# Side-chain swaps in a minibinder against a Salinicola oxidoreductase

The target is a Gfo/Idh/MocA-like oxidoreductase N-terminal domain-containing protein from Salinicola.

Target sequence: MGQPTIPPRGAAVIDFFRPLDALRRLTAGRPMGRRRSPRVVLCGCDARHYGWLRDLSATHEVIAMVTEAPWQHATRVENVRLYYPSEVFSLCRRFEVDYLVYATPAERDAIERAAPAGAVFAAHWCLGIKGLAAR

Starting minibinder sequence: QLSFEEQFKLNQKQGHQFYEKFKKRRKQAGPDELDELYRLFHRFIKRMRKMFKKMLRRFRKEGRGDDDDDDDDDDDDDDFDFQ

A model of the two together, with the target as the first chain:
């Protein structure tokens, strides 16, 4: 049984995560080099968070993504390291994270439950990236 | 053909199913069984990581088109931590 006659259709997945021109326009005219990019943690690791990573790359610094999966922990997605929920509070303090971006309440709940007792996150919780585009 | 989103979900589902079985067996394993179980789990985790990285690399090529500075020799995490 030889070669498949129909090649894979990997090309059909192109352009799914194109960068947002609106984000660029919202940041146009900002002084170059004087302000650091806002720092973001993406509170999950699925196709949606991967798309956000790419959409934010021009205007924000994504510090980390979050996973509960041991096979994903400590790997890098486009040079962004994956962490467990239990590591997020420390990351936020250590890197002065500005935003925690989540897709579902479960992602936020997992991080809050794993934080030390009495922890207060200084970073702002954002559902999705629409709010970040304005900032 | 599966979309990137569907491939992502499938990878997570397969990994999660194995991980749940591993956790169950870990609770019931004796000392000698634990060594073998961790060796099998580490091999599975390394394989799943390779598949995950390959999936991401394929999708990046199709979507971004930048000069890909892939770090093929990034093998610094042979050990892993449970959360």
């Amino acid at each position: 049984m030889g070669q498949p006659t129909i090649p894979p259709r990997g090309a059909a997945v192109i352009d799914f995560f194109r960068p947002l021109d609106a984000l660029r326009r919202l940041t146009a005219g900002r002084p170059m080099g004087r302000r650091r990019s806002p720092r973001v943690v993406l509170c999950g690791c699925d196709a949606r968070h991967y798309g956000w990573l790419r959409d934010l790359s021009a205007t924000h610094e994504v510090i980390a993504m979050v996973t509960e999966a041991p096979w994903q922990h400590a790997t890098r997605v486009e040079n962004v390291r994956l962490y467990y929920p239990s590591e997020v509070f420390s990351l936020c303090r250590r890197f002065e994270v500005d935003y925690l971006v989540y897709a579902t309440p479960a992602e936020r709940d997992a991080i809050e439950r794993a934080a030390p007792a009495g922890a207060v996150f200084a970073a702002h919780w954002c559902l999705g990236i629409k709010g970040l585009a304005a900032r | 053909q599966l979309s990137f989103e569907e491939q992502f979900k499938l990878n997570q589902k397969q990994g999660h199913q194995f991980y749940e079985k591993f956790k169950k067996r870990r609770k019931q394993a004796g000392p000698d069984e634990l060594d073998e179980l961790y060796r099998l789990f580490h091999r599975f985790i390394k394989r799943m990581r390779k598949m995950f990285k390959k999936m991401l690399r394929r999708f990046r090529k199709e979507g971004r088109g930048d000069d890909d500075d892939d770090d093929d020799d990034d093998d610094d995490d042979d050990d892993f931590d449970f959360q």

Every structure here, and every gain, loss or lack of change, is a computed estimate rather than a measurement.

## The binder's tail and the rim of the interface

Gln83→Phe, at the end of the binder's tail, seems not to matter for predicted binding. The glutamine rests against target Tyr84, whereas the phenylalanine finds no lasting partner, and binder Asp81 loses its backbone hydrogen bond to that tyrosine. The tail's contacts therefore look dispensable. The starting design remains the parent sequence, the best so far and the basis of the next candidate.

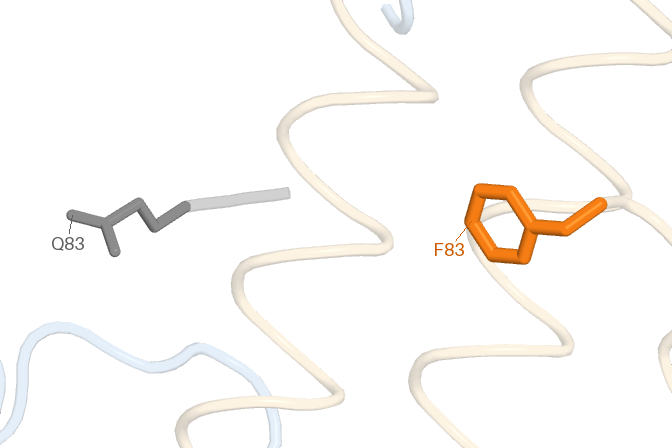
Gln83→Phe, with no target residue close enough to draw; close-ups show old side chains in gray, new ones in orange and target residues in blue. Each close-up shows one of several predicted models, with close polar atoms joined by dashes; only those that persist from model to model count as bonds in the text.

Once Gln12→Asp + Arg49→Leu is introduced, the predicted interaction weakens. In the parent, Gln12 on helix 1 hydrogen-bonds to the backbone of target Cys45, and Arg49 on helix 2 to the backbone of target Trp71 and His73. The candidate cannot be placed reliably and is discarded. Leucine's side chain cannot hydrogen-bond and aspartate is a poor partner for backbone carbonyls, so either swap could be responsible.

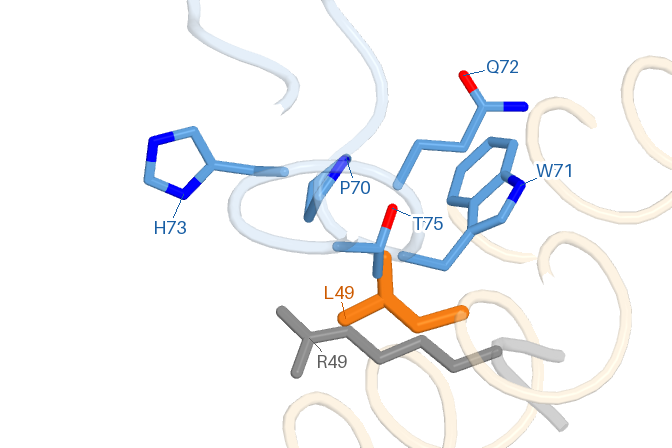
Arg49→Leu beside target Pro70, Trp71, Gln72, His73 and Thr75.

With Gly63→Phe, binding is expected to stay level with the parent sequence. This glycine on helix 2 only grazes target Arg54, while the new ring lies against it. That contact alone is apparently not enough, and the swap is not kept.

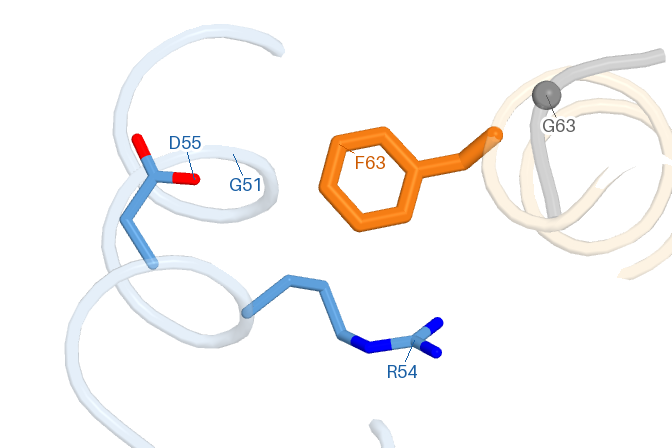
Gly63→Phe near target Gly51, Arg54 and Asp55.

## Around the target's Trp71 loop

The candidate with Gly15→Ala + His16→Met is a stronger predicted hit than the parent sequence. Both helix 1 residues previously just brush target Trp71. Now the alanine sits against it, and the methionine reaches both Trp71 and target Ala69. Binder Phe44 also meets the tryptophan, and binder Gln12 hydrogen-bonds to target Trp71 and Gln72, although binder Phe8 and Lys53 lose touch with target Cys45 and Thr75, respectively. A snugger nonpolar enclosure of the indole probably explains the gain, perhaps aided by alanine's preference for helices. The two swaps are carried forward together.

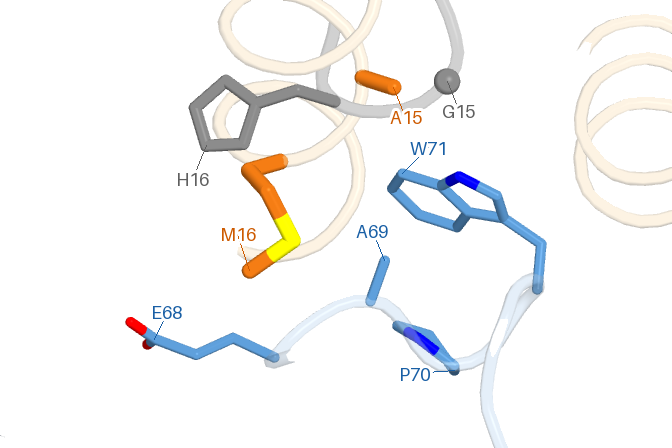
Gly15→Ala + His16→Met with target Glu68, Ala69, Pro70 and Trp71.

Tyr19→Trp + Met48→Gln seems to hurt predicted binding. In the parent, Tyr19 on helix 1 covers target Pro70 and Trp71, while Met48 meets Trp71 from helix 2. The candidate has no trustworthy modelled position and is dropped. A bulkier ring may crowd the loop, or a polar amide may suit the indole less well than methionine does.

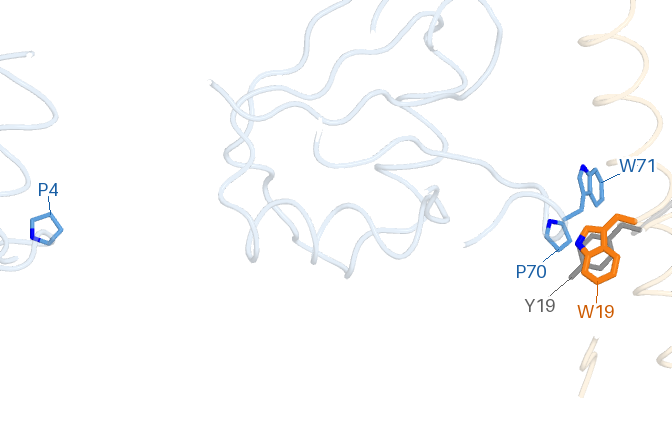
Tyr19→Trp near target Pro4, Pro70 and Trp71.

Once Tyr19→Phe + Phe44→Trp is introduced, the modelled interaction weakens. Binder position 19 still touches target Pro70 and Trp71, and position 44 on helix 2 still touches Trp71, but binder Gln12 loses its hydrogen bond to that tryptophan. Removing the hydroxyl or enlarging the ring at 44 may disturb the fit slightly. Neither swap is kept.

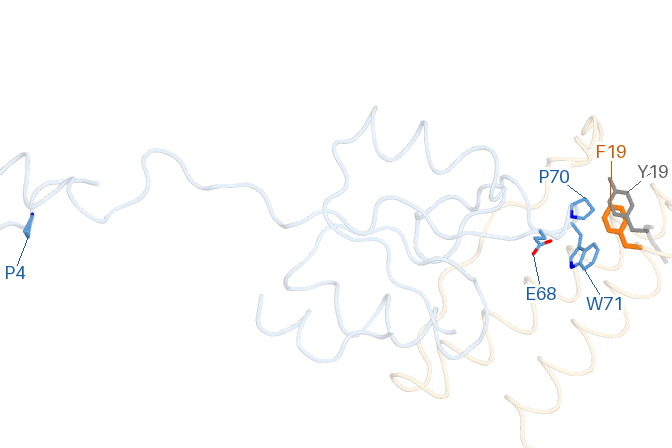
Tyr19→Phe with target Pro4, Glu68, Pro70 and Trp71.

For Ile45→Trp + Leu56→Glu, binding is expected to fall far below that of the parent sequence. On helix 2, Ile45 normally nestles against target Pro70 and Trp71, and Leu56 against Val77 on a target strand. No dependable complex emerges, and the pair is rejected. Extra bulk at the loop and a negative charge beside the valine, near target Glu78, are both plausible causes.

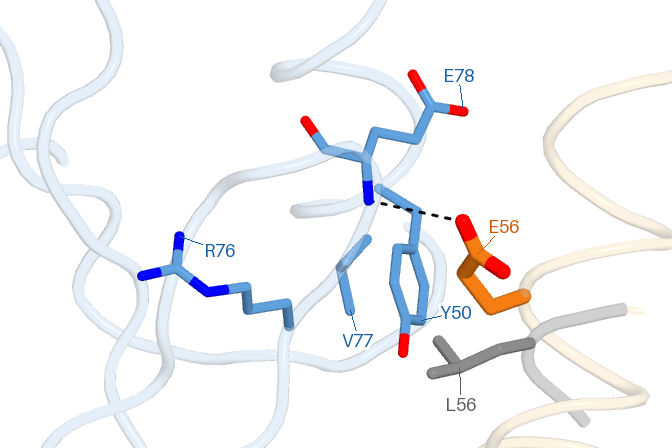
Leu56→Glu among target Tyr50, Arg76, Val77 and Glu78.

The candidate with Tyr19→Met alone is a weaker predicted hit and is set aside. Its placement is uncertain, so the methionine's contacts are unknown. A flexible chain presumably replaces the flat ring against target Pro70 and Trp71 poorly. Tyrosine's particular shape and hydroxyl may matter too, although the tryptophan and phenylalanine candidates each carried a second swap.

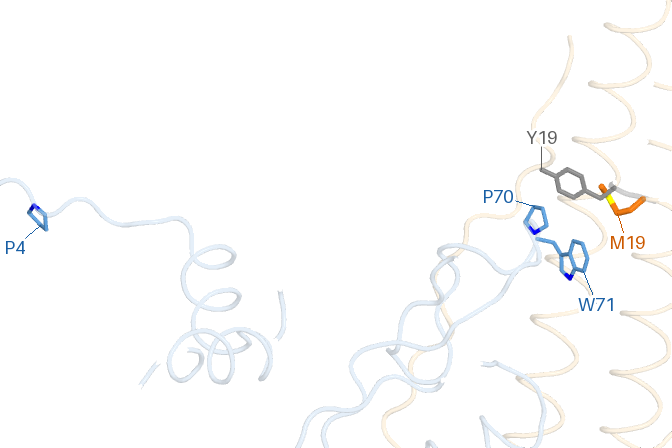
Tyr19→Met near target Pro4, Pro70 and Trp71.

Met16→Ile + Glu62→Gln seems to hurt predicted binding severely. Binder Met16 spans target Ala69 and Trp71, whereas Glu62 on helix 2 has no persistent partner. The candidate does not dock convincingly and is discarded. Suspicion falls on the shorter, β-branched isoleucine, which may lack methionine's reach, but the swap is not tested alone.

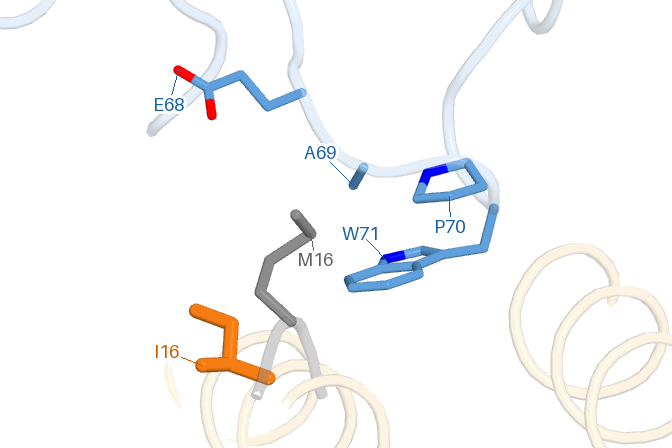
Met16→Ile with target Glu68, Ala69, Pro70 and Trp71.

## The target helix and the core beside it

Once Phe59→Leu + Gly63→Phe is introduced on helix 2, the predicted interaction strengthens. Phe59 touches only target Tyr50, whereas leucine reaches Ala47 as well. Position 63, previously without a stable contact, now lays its ring against target Gly51 and Arg54. The gain comes even though binder Arg64 moves close to the like-charged Arg54. Since Gly63→Phe alone was neutral in the starting design, the leucine may help directly or let the ring settle over the small target glycine. Both swaps enter the parent sequence.

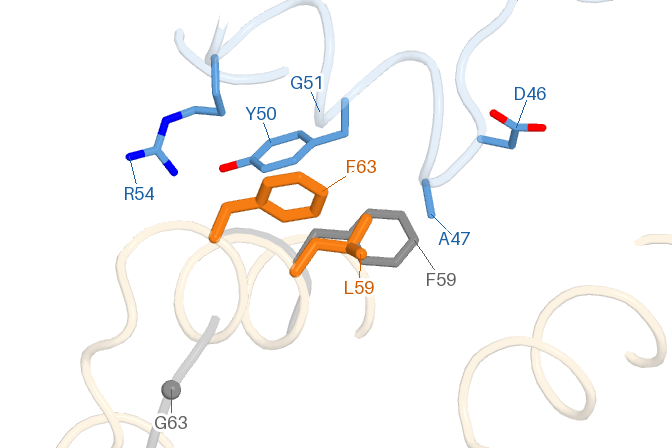
Phe59→Leu + Gly63→Phe with target Asp46, Ala47, Tyr50, Gly51 and Arg54.

With Met48→Glu + Phe52→Asn, binding is expected to decrease relative to the parent sequence. The glutamate still touches target Trp71. Phe52, also on helix 2, lies among target Gln72, Val77 and Leu82, but asparagine keeps only Gln72, adding a hydrogen bond to it. Binder Arg49 also leaves target Thr75. The new bond apparently cannot offset lost nonpolar contact or a charge beside the indole, and the pair is dropped.

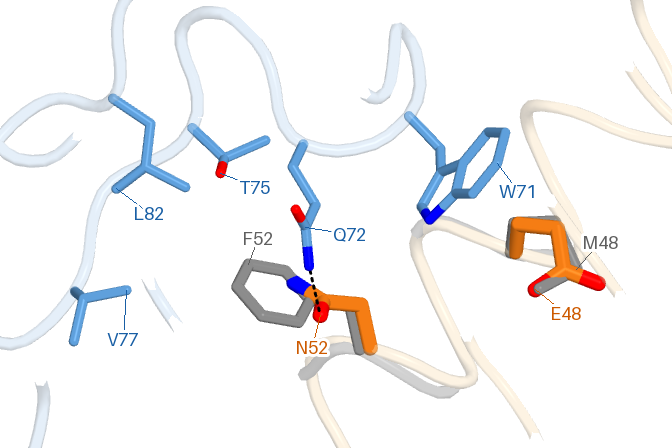
Met48→Glu + Phe52→Asn with target Trp71, Gln72, Thr75, Val77 and Leu82.

The candidate with Glu5→Asp + Met48→Leu is a weaker predicted hit and is not retained. Position 5 on helix 1 still meets target Ala47, and position 48 still meets target Trp71. However, binder Phe44, Arg49 and Phe63 lose contact with target Trp71, Thr75 and Arg54, respectively. Branched leucine may fit less well than methionine, or aspartate may unsettle the helix.

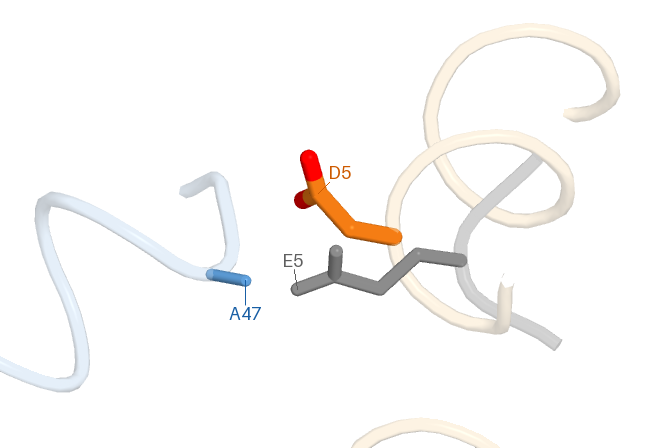
Glu5→Asp beside target Ala47.

Ala15→Tyr + Phe52→Ile seems to hurt predicted binding greatly. Binder Ala15 sits directly against target Trp71, probably leaving no room for tyrosine, while isoleucine may not reach across target Gln72, Val77 and Leu82 as Phe52 does. The modelled arrangement is too uncertain to tell these explanations apart, and the parent sequence stands.

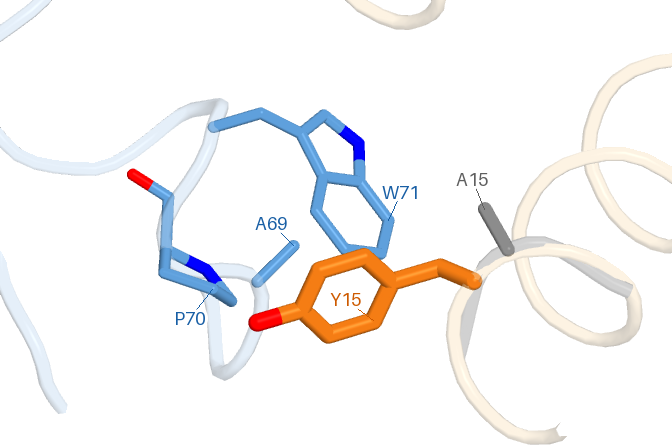
Ala15→Tyr near target Ala69, Pro70 and Trp71.

Once Phe4→Ala + Glu5→Ala is introduced at the start of helix 1, the predicted interaction strengthens. Neither residue at position 4 holds a steady contact in this background, and position 5 goes from resting on target Ala47 to merely skimming it. Elsewhere, binder Tyr19 engages target Trp71 and binder Phe52 reaches target Cys45, while binder Arg49 leaves target Thr75. The swapped residues' own contacts do not explain the gain, though smaller side chains may let the helix settle better. Both alanines are carried forward.

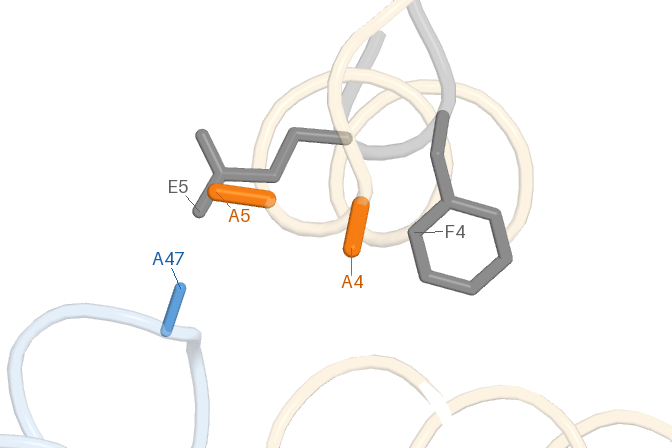
Phe4→Ala + Glu5→Ala near target Ala47.

For Phe44→Trp + Phe52→Asp, binding is expected to decrease relative to the parent sequence. Binder position 44 stays against target Trp71. The aspartate touches and hydrogen-bonds to target Gln72 but gives up the phenylalanine's contacts with target Cys45, Val77 and Leu82. This echoes the asparagine candidate and suggests that the site prefers a large nonpolar ring, although Phe44→Trp has also appeared in a setback before. Both swaps are rejected.

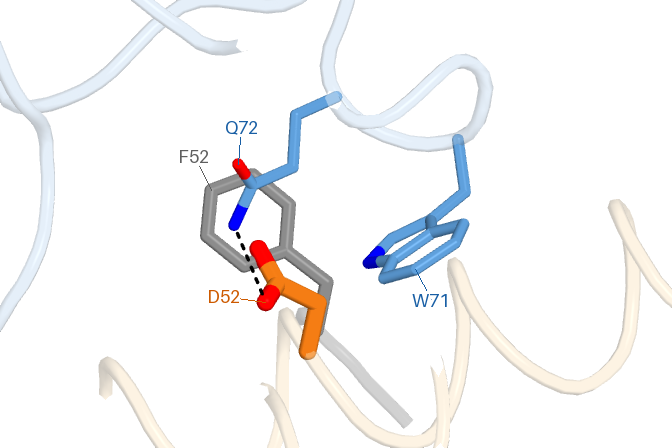
Phe52→Asp with target Trp71 and Gln72.

## Charges and polar contacts

The candidate with Arg64→Phe is predicted to be a comparable hit to the parent sequence. On helix 2, Arg64 lies against the like-charged target Arg54. Phenylalanine keeps that contact without the charge and adds target Tyr50, which binder Leu56 now also touches. These apparent advantages bring no clear benefit, perhaps because the site is peripheral, and arginine stays.

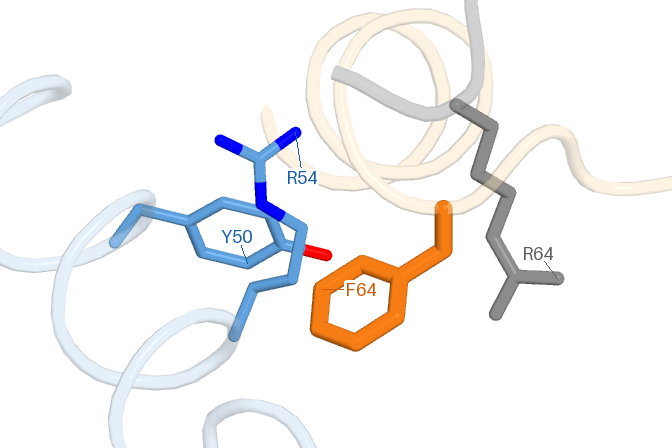
Arg64→Phe with target Tyr50 and Arg54.

Lys9→Asp seems to help predicted binding. The lysine on helix 1 has no consistent partner, whereas aspartate hydrogen-bonds to the backbone of target Ala47, despite lying near the like-charged target Asp46. Binder Phe8 gains contact with target Ala47 and binder Leu56 with target Tyr50, and binder Arg64 no longer crowds target Arg54. Binder Phe52 loses target Cys45 and Val77. A short carboxylate is well suited to accepting a backbone NH at the start of a helix, which may outweigh the repulsion. The swap joins the parent sequence.

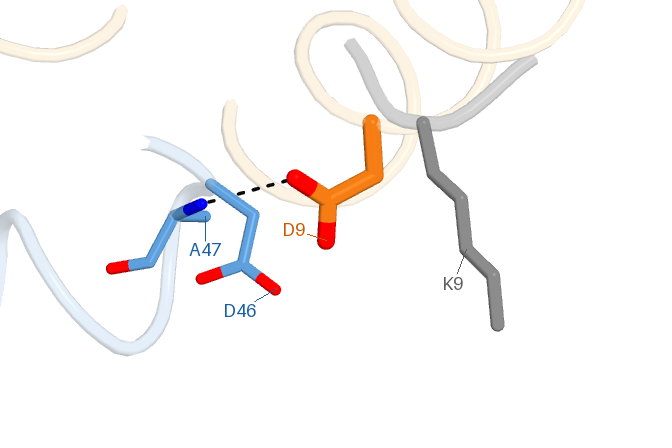
Lys9→Asp beside target Asp46 and Ala47.

Once Gln12→Asn is introduced, the modelled interaction persists essentially unaltered. The shorter amide on helix 1 keeps the hydrogen bond to target Gln72. Binder Arg49 gains a bond to the backbone of target His73, while binder Arg64 again approaches target Arg54. Either neutral amide seems to serve, and glutamine is retained.

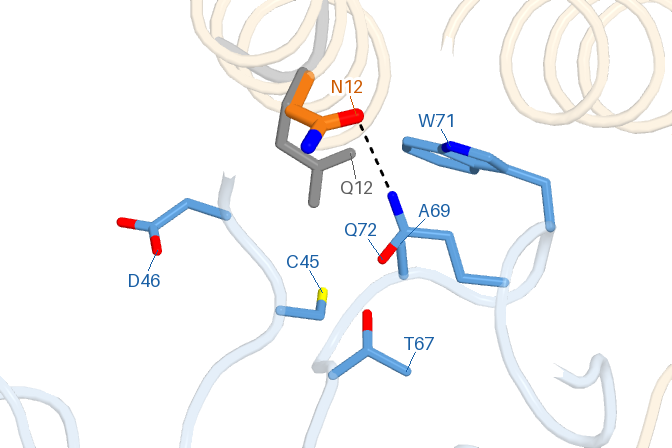
Gln12→Asn with target Cys45, Asp46, Thr67, Ala69, Trp71 and Gln72.

With Gln12→Asn + Phe22→Met, binding is expected to stay level with the parent sequence. Asparagine again preserves the bond to target Gln72, and position 22 on helix 1 makes no sustained contact as either residue, which fits the lack of effect. Neither swap is adopted.

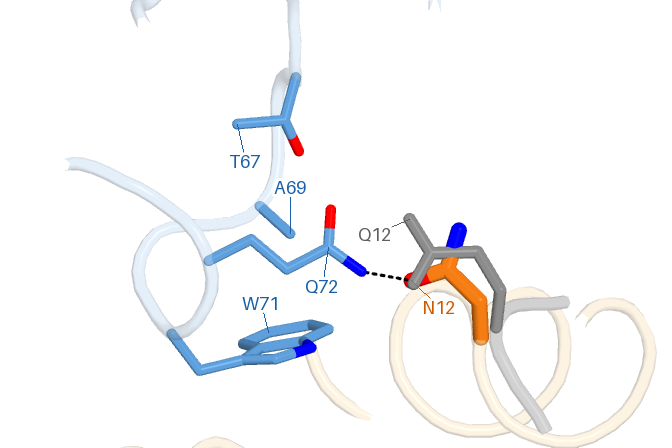
Gln12→Asn near target Thr67, Ala69, Trp71 and Gln72.

## What the predictions favor

The best design carries Phe4→Ala + Glu5→Ala + Lys9→Asp + Gly15→Ala + His16→Met + Phe59→Leu + Gly63→Phe. It is predicted to bind far better than the starting design, with a confidently modelled interface.

Final sequence: QLSAAEQFDLNQKQAMQFYEKFKKRRKQAGPDELDELYRLFHRFIKRMRKMFKKMLRRLRKEFRGDDDDDDDDDDDDDDFDFQ

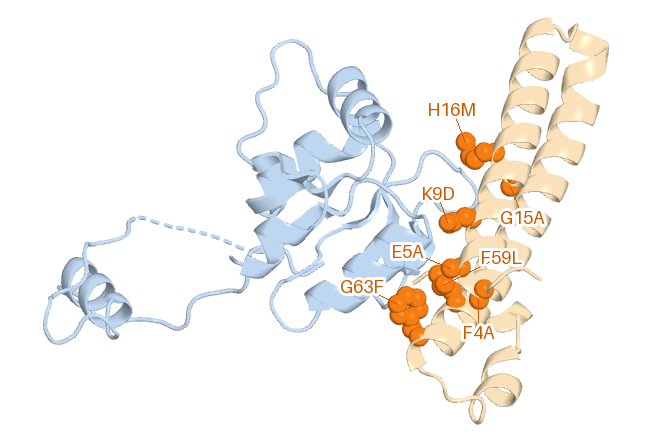
The final complex, with the target in pale blue, the binder in pale orange and side chains that differ from the start as orange spheres.

The predictions favor a close, largely nonpolar enclosure of target Pro70 and Trp71. The binder builds it from a small Ala15, flexible Met16 and Met48, aromatic Tyr19 and Phe44, and Ile45, with Phe52 alongside at target Gln72. Along the target helix bearing Ala47, Tyr50, Gly51 and Arg54, they favor binder Phe8, Leu56, Leu59 and Phe63, with alanines at positions 4 and 5.

Polar groups are favored where they have a specific partner: binder Asp9 at the backbone of target Ala47, a neutral amide at position 12 for target Gln72, and binder Arg49 at the backbone of target Trp71. Binder Arg60 also forms a salt bridge with target Glu78, though no swap tests it.

The predictions argue against replacing Tyr19 and, less certainly because the swaps came in pairs, against extra bulk at binder positions 15, 44 and 45, branched side chains at 16 and 48, a smaller residue at 52, and polar or charged groups at 48, 52 and 56. The swaps at binder positions 22, 64 and 83 make little computed difference.